Edits to a minibinder against a Bacillaceae HNH domain-containing protein

The target was an HNH domain-containing protein from Bacillaceae, possibly represented here by a single domain. The binder was a 63-residue miniprotein.

Target sequence: MRKVKRPNDLPLDVLLTCISNYQDSYLVKRLKSIGPEVEAVSEIFEDKVKNQRLHTLEPHDNVMSIVTTQEMKNVYNDKFVKKGQPGRDIYDRLLNAPTLNKCPFCGYRVVSTLDHHLPKAKYPTLAVTPTNLIPSCFDCNKTKTAVRPLTPQEETLHPYFDNVEDDLWLKANVIEQFPIVFKYYVDKPDNWDELTFQRVKNHFKVFELGKLFSILAAGELPMRELTLNRIYYKAGSDILRLQLKDYAESVEQVHLNSWQAAMFRALEESEWFIQEYFSHQGKQNA

Starting binder sequence: MDLQLKSYAIALRRLLKRFNEKSPRFEYDPKSVRPSDNYVSYKENGETKSLTKKQLLDLFADF

Modelled complex:
Amino acid sequence: MRKVKRPNDLPLDVLLTCISNYQDSYLVKRLKSIGPEVEAVSEIFEDKVKNQRLHTLEPHDNVMSIVTTQEMKNVYNDKFVKKGQPGRDIYDRLLNAPTLNKCPFCGYRVVSTLDHHLPKAKYPTLAVTPTNLIPSCFDCNKTKTAVRPLTPQEETLHPYFDNVEDDLWLKANVIEQFPIVFKYYVDKPDNWDELTFQRVKNHFKVFELGKLFSILAAGELPMRELTLNRIYYKAGSDILRLQLKDYAESVEQVHLNSWQAAMFRALEESEWFIQEYFSHQGKQNA
Amino acid sequence: MDLQLKSYAIALRRLLKRFNEKSPRFEYDPKSVRPSDNYVSYKENGETKSLTKKQLLDLFADF
Repeated sequence: MRKVKRPNDLPLDVLLTCISNYQDSYLVKRLKSIGPEVEAVSEIFEDKVKNQRLHTLEPHDNVMSIVTTQEMKNVYNDKFVKKGQPGRDIYDRLLNAPTLNKCPFCGYRVVSTLDHHLPKAKYPTLAVTPTNLIPSCFDCNKTKTAVRPLTPQEETLHPYFDNVEDDLWLKANVIEQFPIVFKYYVDKPDNWDELTFQRVKNHFKVFELGKLFSILAAGELPMRELTLNRIYYKAGSDILRLQLKDYAESVEQVHLNSWQAAMFRALEESEWFIQEYFSHQGKQNA
Repeated sequence: MDLQLKSYAIALRRLLKRFNEKSPRFEYDPKSVRPSDNYVSYKENGETKSLTKKQLLDLFADF
């Protein structure tokens, strides 16, 4: 999970901007009247995210019996997301927040949507709250679904408020077979408490990152195999290990926790890969 | 109650800033907003106004 700079947009301003071109004066009055509740619930949401109490934020239907859940969903869909509508510039700014337009959840796919950290169907008061809206790829957004956390451990990481980039937690093992398989997992850094570890494990499971990274590594190794084979036969296994270590360190300078770094560390640490893999293939001088 | 009115005071400060921006007269003082147990107070043209929770929502509905 990669950190994203939180938006400076305020929930009340976003709501008022989105509804600025509505023609139904009665609907507009009702939507404006809940503005204080949108601010209040957004503040509670942020506090609970920061303190791992988000599972205690109860779902609701309708906003104060004044605005329906569907009316709030319509504000998001029709005025915030839709091109040419008053909120679209804010939507685009949120989409473009991640570095290099990469999804903060998987770090691989292109951002294409905003993910509701808490679903708008169960938390309509947060439907247009900027800190509840995380730029995401389609697959991560779809895979997460509309499930709310029921325990602190089930609270997925929040790219605006959580930072797990400074500690090494993403690792892989080589499964000794042909073709090679990489099994990715979360390893607990010494300085993490148990709750942080369980949240990162849950996040890794919810976004199916183990499956994604295993596929990416299985596709990456063949593209490097000729070069690594040449190193093995011409320079020996000790130099092969040093090259894999050097490659891991180079990638780690950009992102400490990447599927590529974990792949190269797994290969470097596999005595079977270092000593036996290329001799079993029988592929020499390729 | 107090917690809810405290949060509503934040919303009122932001609304008063919008009023001042839309109207070129600074008739409202966003920094004067103070929550209490049953109302939120603020200064308008130097005079202290007080709003109940219901009056606050009505202010938002009508601006």

The site lay mostly on helices near the target's N-terminus. It combined nonpolar residues, including Leu12, Leu16, Pro36, Ala40 and the loop residues Leu10 and Met64, with charged ones, including Asp13, Lys29, Lys32, Glu37, Glu39 and Glu43. The starting binder faced it with two helices and its C-terminal residue. All structures and binding outcomes below were predicted in silico, and none was measured.

(1) The first candidate changed binder Leu57 to Tyr and underperformed the starting design in silico. Leu57, in the second helix, had rested against target Pro36 and Met64, whereas the Tyr variant could not be placed on the target with confidence. Leucine is a good match for such nonpolar neighbors, and a longer, rigid ring ending in a hydroxyl may have fitted them less well. The starting design was kept.

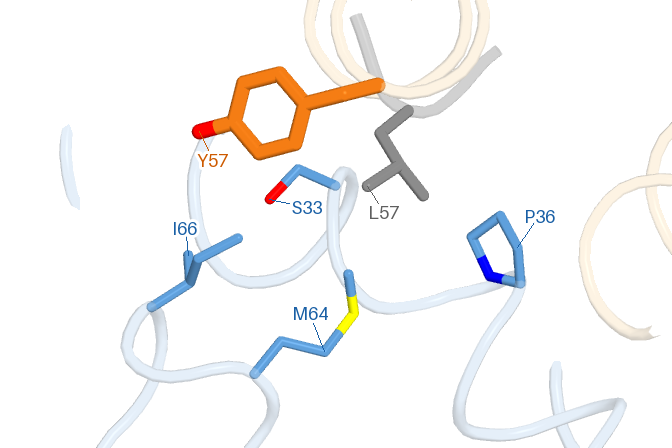
Binder Leu57 to Tyr beside target Ser33, Pro36, Met64 and Ile66, with the old side chain in gray, the new one in orange and target residues in blue. Dashes in these pictures mark polar contacts in a single prediction; the discussion ignores those that don't recur across predictions.

(2) With binder Arg14 changed to His and Leu57 to Arg, computed binding fell far below that of the starting design. Arg14, in the first helix, had formed a salt bridge with target Glu39 and lain against target Leu10. Histidine is shorter and mostly neutral, so it would be a poor substitute in that bridge, while Arg57 would bring a charge to target Pro36 and Met64. No reliable binding mode emerged, and either edit could have been responsible. Both were dropped.

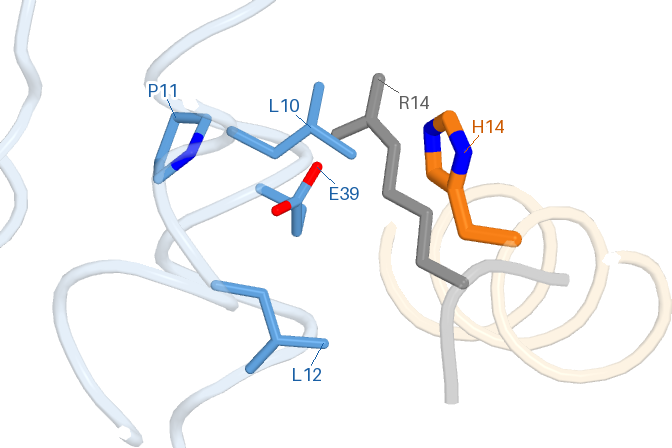
Binder Arg14 to His, with target Leu10, Pro11, Leu12 and Glu39.

(3) A candidate combining binder Arg18 to Lys with Phe60 to Leu underperformed the starting design by a wide margin in silico. Arg18, in the first helix, had paired with target Asp13 and touched target Leu16. Phe60, in the second, had covered target Leu12 and Pro36. Lysine keeps the positive charge with a smaller head group, and leucine stays nonpolar but gives up the broad ring. The variant's position on the target was uncertain, and the effects of the two edits could not be separated. Neither was kept.

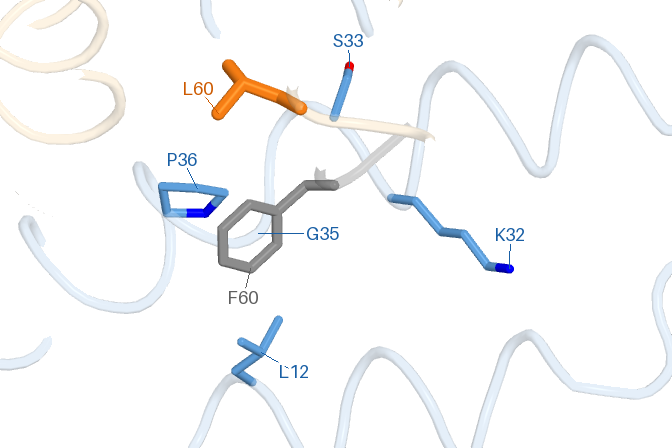
Binder Phe60 to Leu, with target Leu12, Lys32, Ser33, Gly35 and Pro36.

(4) Binder Phe60 to Ile, made alone, sent computed binding sharply down from the starting level and was discarded. Where the ring had met target Leu12 and Pro36, no dependable contacts could be assigned. Because Leu and Ile are both hydrophobic, this result and the previous one suggested that the position needed more than a nonpolar side chain. The size and flat face of phenylalanine, which stacks well on proline, probably mattered.

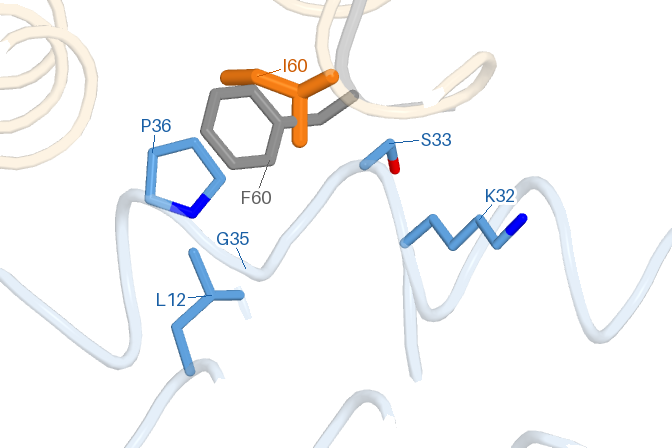
Binder Phe60 to Ile, with target Leu12, Lys32, Ser33, Gly35 and Pro36.

(5) Changing binder Thr52 to Asp gave a candidate that outperformed the starting design in silico. This loop residue had no consistent contact with the target before or after the edit, so the contacts did not explain the gain. Aspartate just ahead of a helix can stabilize its first turn, which is one possible reason. The candidate became the best design so far.

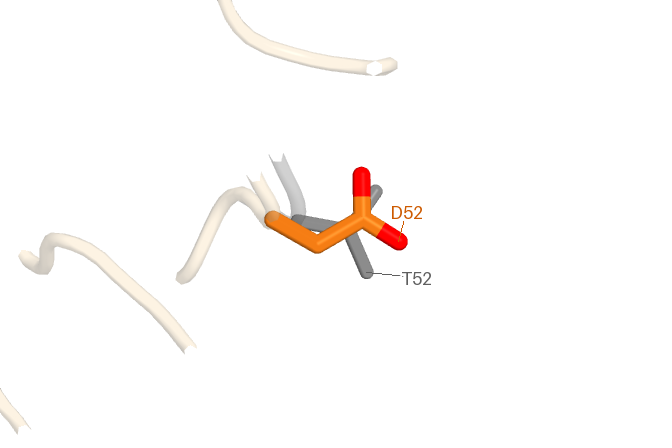
Binder Thr52 to Asp, with no target residue close enough to be drawn.

(6) Computed binding went up relative to the Asp52 design when binder Phe19 was changed to Lys. The position lay in the first helix, and neither side chain held a lasting contact with the target. A large nonpolar group had given way to a flexible, charged one that suits helices, so any benefit was presumably indirect. Lys19 was carried forward with Asp52.

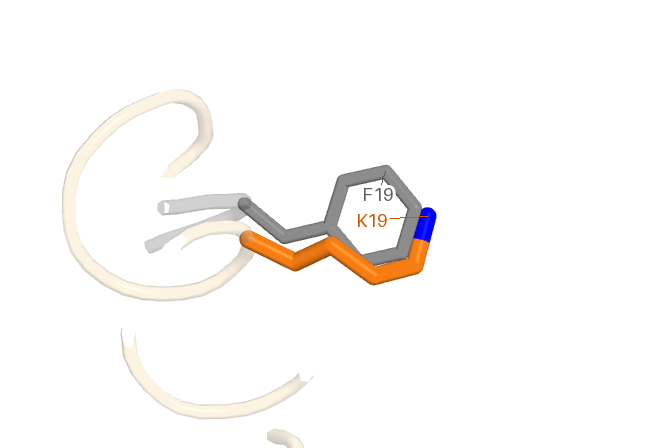
Binder Phe19 to Lys, with no target residue near enough to be shown.

(7) Binder Leu59 to Met left computed binding about level with the best design so far. Although it sat next to Phe60 in the second helix, residue 59 did not steadily engage the target in either form. Little change was consistent with an exchange of similar nonpolar side chains outside the contact surface. Leu59 was retained.

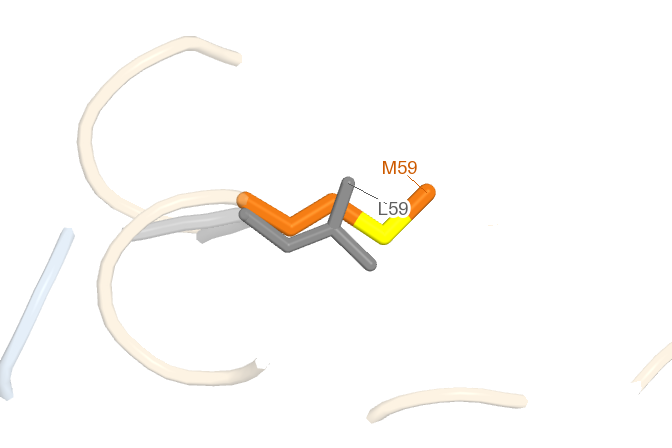
Binder Leu59 to Met, with no target residue within drawing range.

(8) The next candidate changed binder Leu57 to Asn, and it heavily underperformed the best design so far in silico. In that design Leu57 lay against target Ser33, Pro36 and Met64; with Asn, the complex was no longer confidently predicted. Asparagine is close to leucine in size, but it is polar and less favorable in a helix. Together with the Tyr and Arg variants, this pointed to a preference for a medium-sized, fully nonpolar side chain. Leu57 stayed.

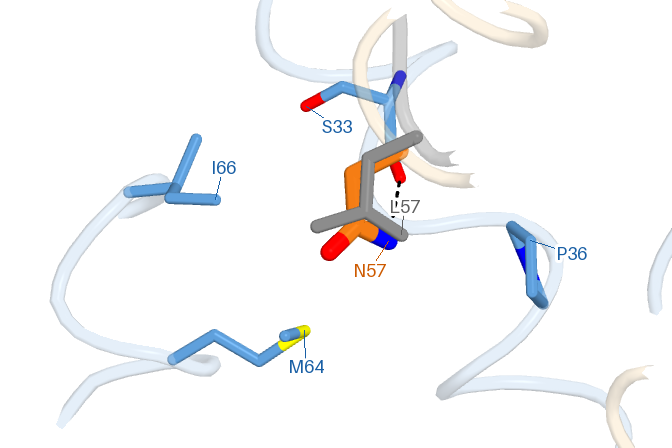
Binder Leu57 to Asn, with target Ser33, Pro36, Met64 and Ile66.

(9) Binder Ile10 to Tyr and Arg18 to Ala together brought computed binding down steeply from the best design so far. Ile10, in the first helix, had leaned on target Glu43, and Arg18 had touched target Leu16 while bridging to Asp13. Alanine cannot form that salt bridge, and tyrosine may have been too bulky beside Glu43. With no trustworthy placement of the variant, the loss could not be assigned to either edit, and both were set aside.

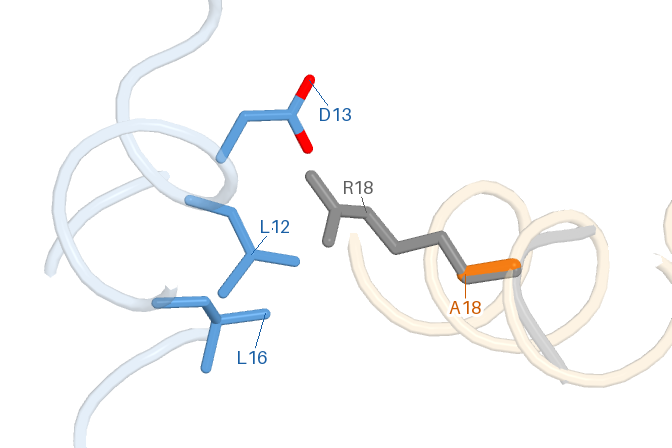
Binder Arg18 to Ala, with the variant laid onto the earlier design's pose beside target Leu12, Asp13 and Leu16.

(10) A candidate carrying binder Gln4 to Glu and Ser32 to Ala outperformed the best design so far in silico. Both positions were in loops. Gln4 had donated a hydrogen bond to target Glu37, but Glu4 made no regular target contact, as might be expected of two like charges. Residue 32 had no stable target contact in either form. Elsewhere, binder Leu3 gained packing against target Ile44, while binder Ser7 lost its contact with target Ala40. The new nonpolar contact may have outweighed these losses, although neither edit could be credited alone. Both were carried forward.

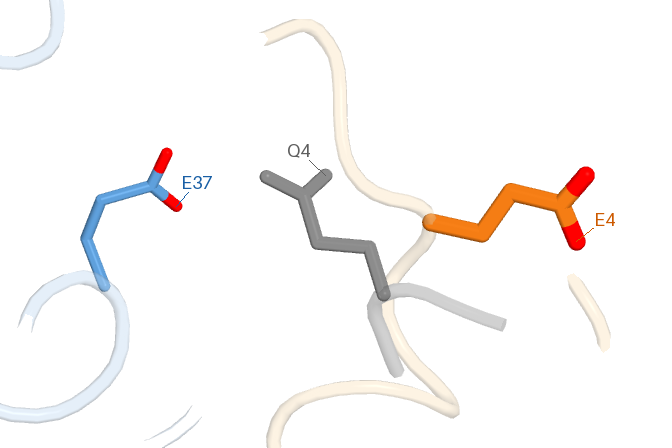
Binder Gln4 to Glu, with target Glu37.

(11) When binder Ile10 was changed to Met and Phe60 to Tyr, computed binding dropped far below the best design so far. The earlier contacts, Ile10 with target Glu43 and Phe60 with target Leu12 and Pro36, gave way to an unresolved binding mode. Tyrosine keeps the ring but adds a hydroxyl, which could be costly to bury on a nonpolar patch. That reading agreed with the other edits at position 60, but the more flexible Met10 could also have contributed. Neither edit was adopted.

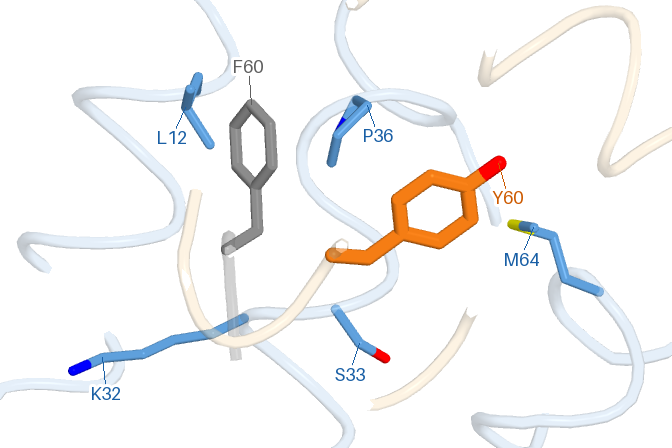
Binder Phe60 to Tyr, with target Leu12, Lys32, Ser33, Pro36 and Met64.

(12) Binder Arg18 to Lys, paired this time with Glu27 to Asp, greatly underperformed the best design so far in silico. Arg18 had formed its salt bridge with target Asp13, while Glu27, in a loop, had no persistent target contact. Each edit preserved charge and shortened the side chain, yet the variant could not be positioned reliably. The contacts offered no clear explanation for so large a loss, and the pair was dropped.

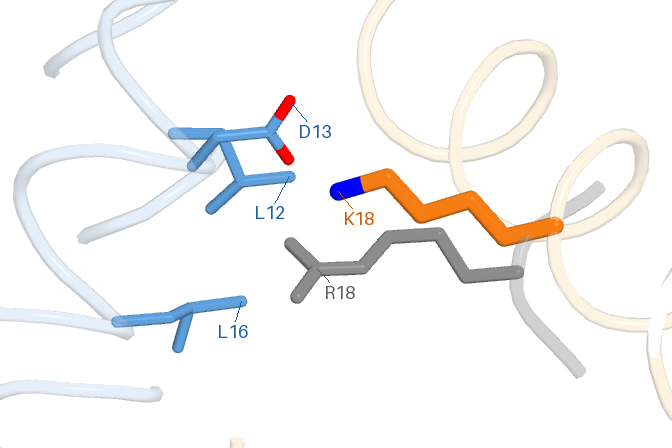
Binder Arg18 to Lys, with the variant superimposed on the earlier design's pose near target Leu12, Asp13 and Leu16.

(13) Binder Arg18 to Lys was then combined with Tyr28 to Phe, and computed binding went up over the best design so far. Lys18 maintained the salt bridge with target Asp13. Loop residue 28 lost its hydroxyl and had no steady contact with the target as either Tyr or Phe. The contacts did not account for the gain, and neither edit was tested alone. Lysine was evidently tolerated at position 18, which suggested that the losses in candidates 3 and 12 arose from the accompanying edits or from the combinations. Both edits were kept.

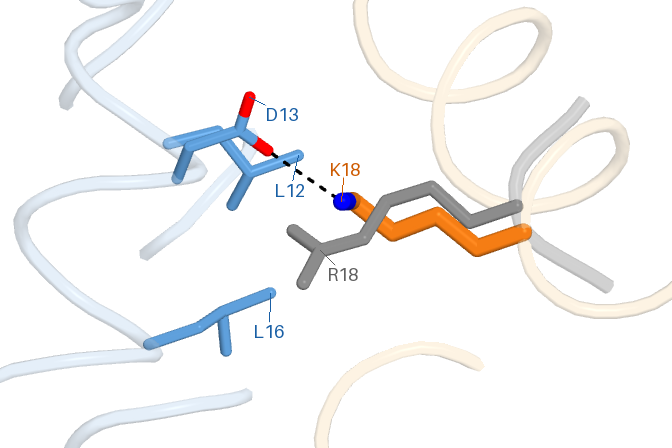
Binder Arg18 to Lys, with target Leu12, Asp13 and Leu16.

(14) Changing binder Met1 to Tyr and Arg14 to Asn produced a large fall in computed binding against the best design so far. Met1, at the N-terminus, had only grazed target Glu37, Val41, Ile44 and Leu57. Arg14 had packed against target Leu10 and formed the salt bridge with Glu39, which a short, neutral asparagine cannot reproduce. No confident complex was obtained. As in candidate 2, losing Arg14 was a plausible cause, but it was again accompanied by another edit. Neither edit was retained.

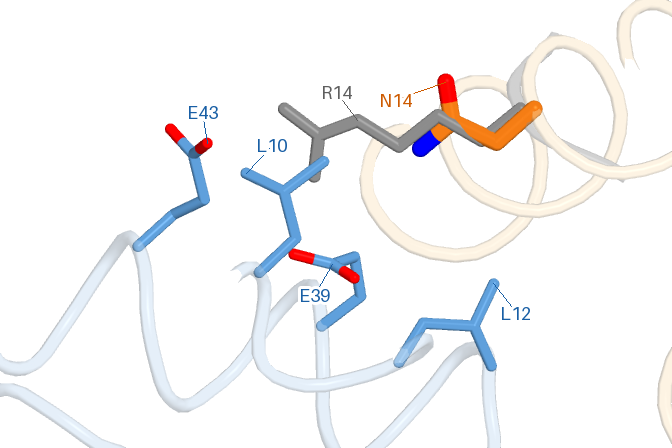
Binder Arg14 to Asn, with the variant laid onto the earlier design's pose beside target Leu10, Leu12, Glu39 and Glu43.

Candidate 13 was the best design overall. It far outperformed the starting design in silico, and its interface was predicted with confidence. It carried Gln4 to Glu, Arg18 to Lys, Phe19 to Lys, Tyr28 to Phe, Ser32 to Ala and Thr52 to Asp.

Final binder sequence: MDLELKSYAIALRRLLKKKNEKSPRFEFDPKAVRPSDNYVSYKENGETKSLDKKQLLDLFADF

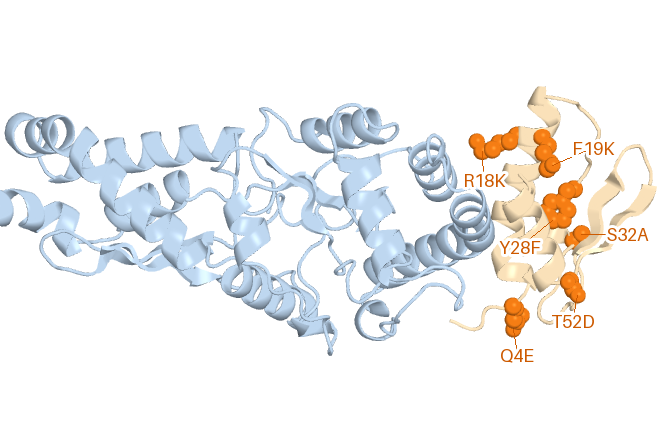
The final complex, with the target in pale blue, the binder in pale orange and the side chains that differ from the start as orange spheres.

The predictions favored a binder that surrounded target Pro36 with nonpolar groups. Binder Phe60 and Leu57 had the clearest support, since single edits at each lowered computed binding; Leu57 also reached target Ser33 and Met64. Binder Tyr8 and Ala11 packed on Pro36 as well, and Tyr8 hydrogen-bonded to target Glu37. Further packing joined binder Leu3 to target Ile44, Ile10 to Glu43, Ala61 to Lys29 and Ser33, and Phe63 to Leu16. Around this core, the favored design matched the target's charges, with binder Arg14 opposite Glu39, Lys or Arg at position 18 opposite Asp13, and Asp62 opposite Lys29.

The predictions argued against replacing the ring of binder Phe60 with an aliphatic side chain, and against polar or bulky replacements for Leu57. Less firmly, because the edits came in pairs, they disfavored Tyr at 60, replacement of Ile10, and loss of the positive charge at 14 or 18. Gains in computed binding came from candidates that preserved the core and salt bridges, mostly through edits at positions with no steady target contact.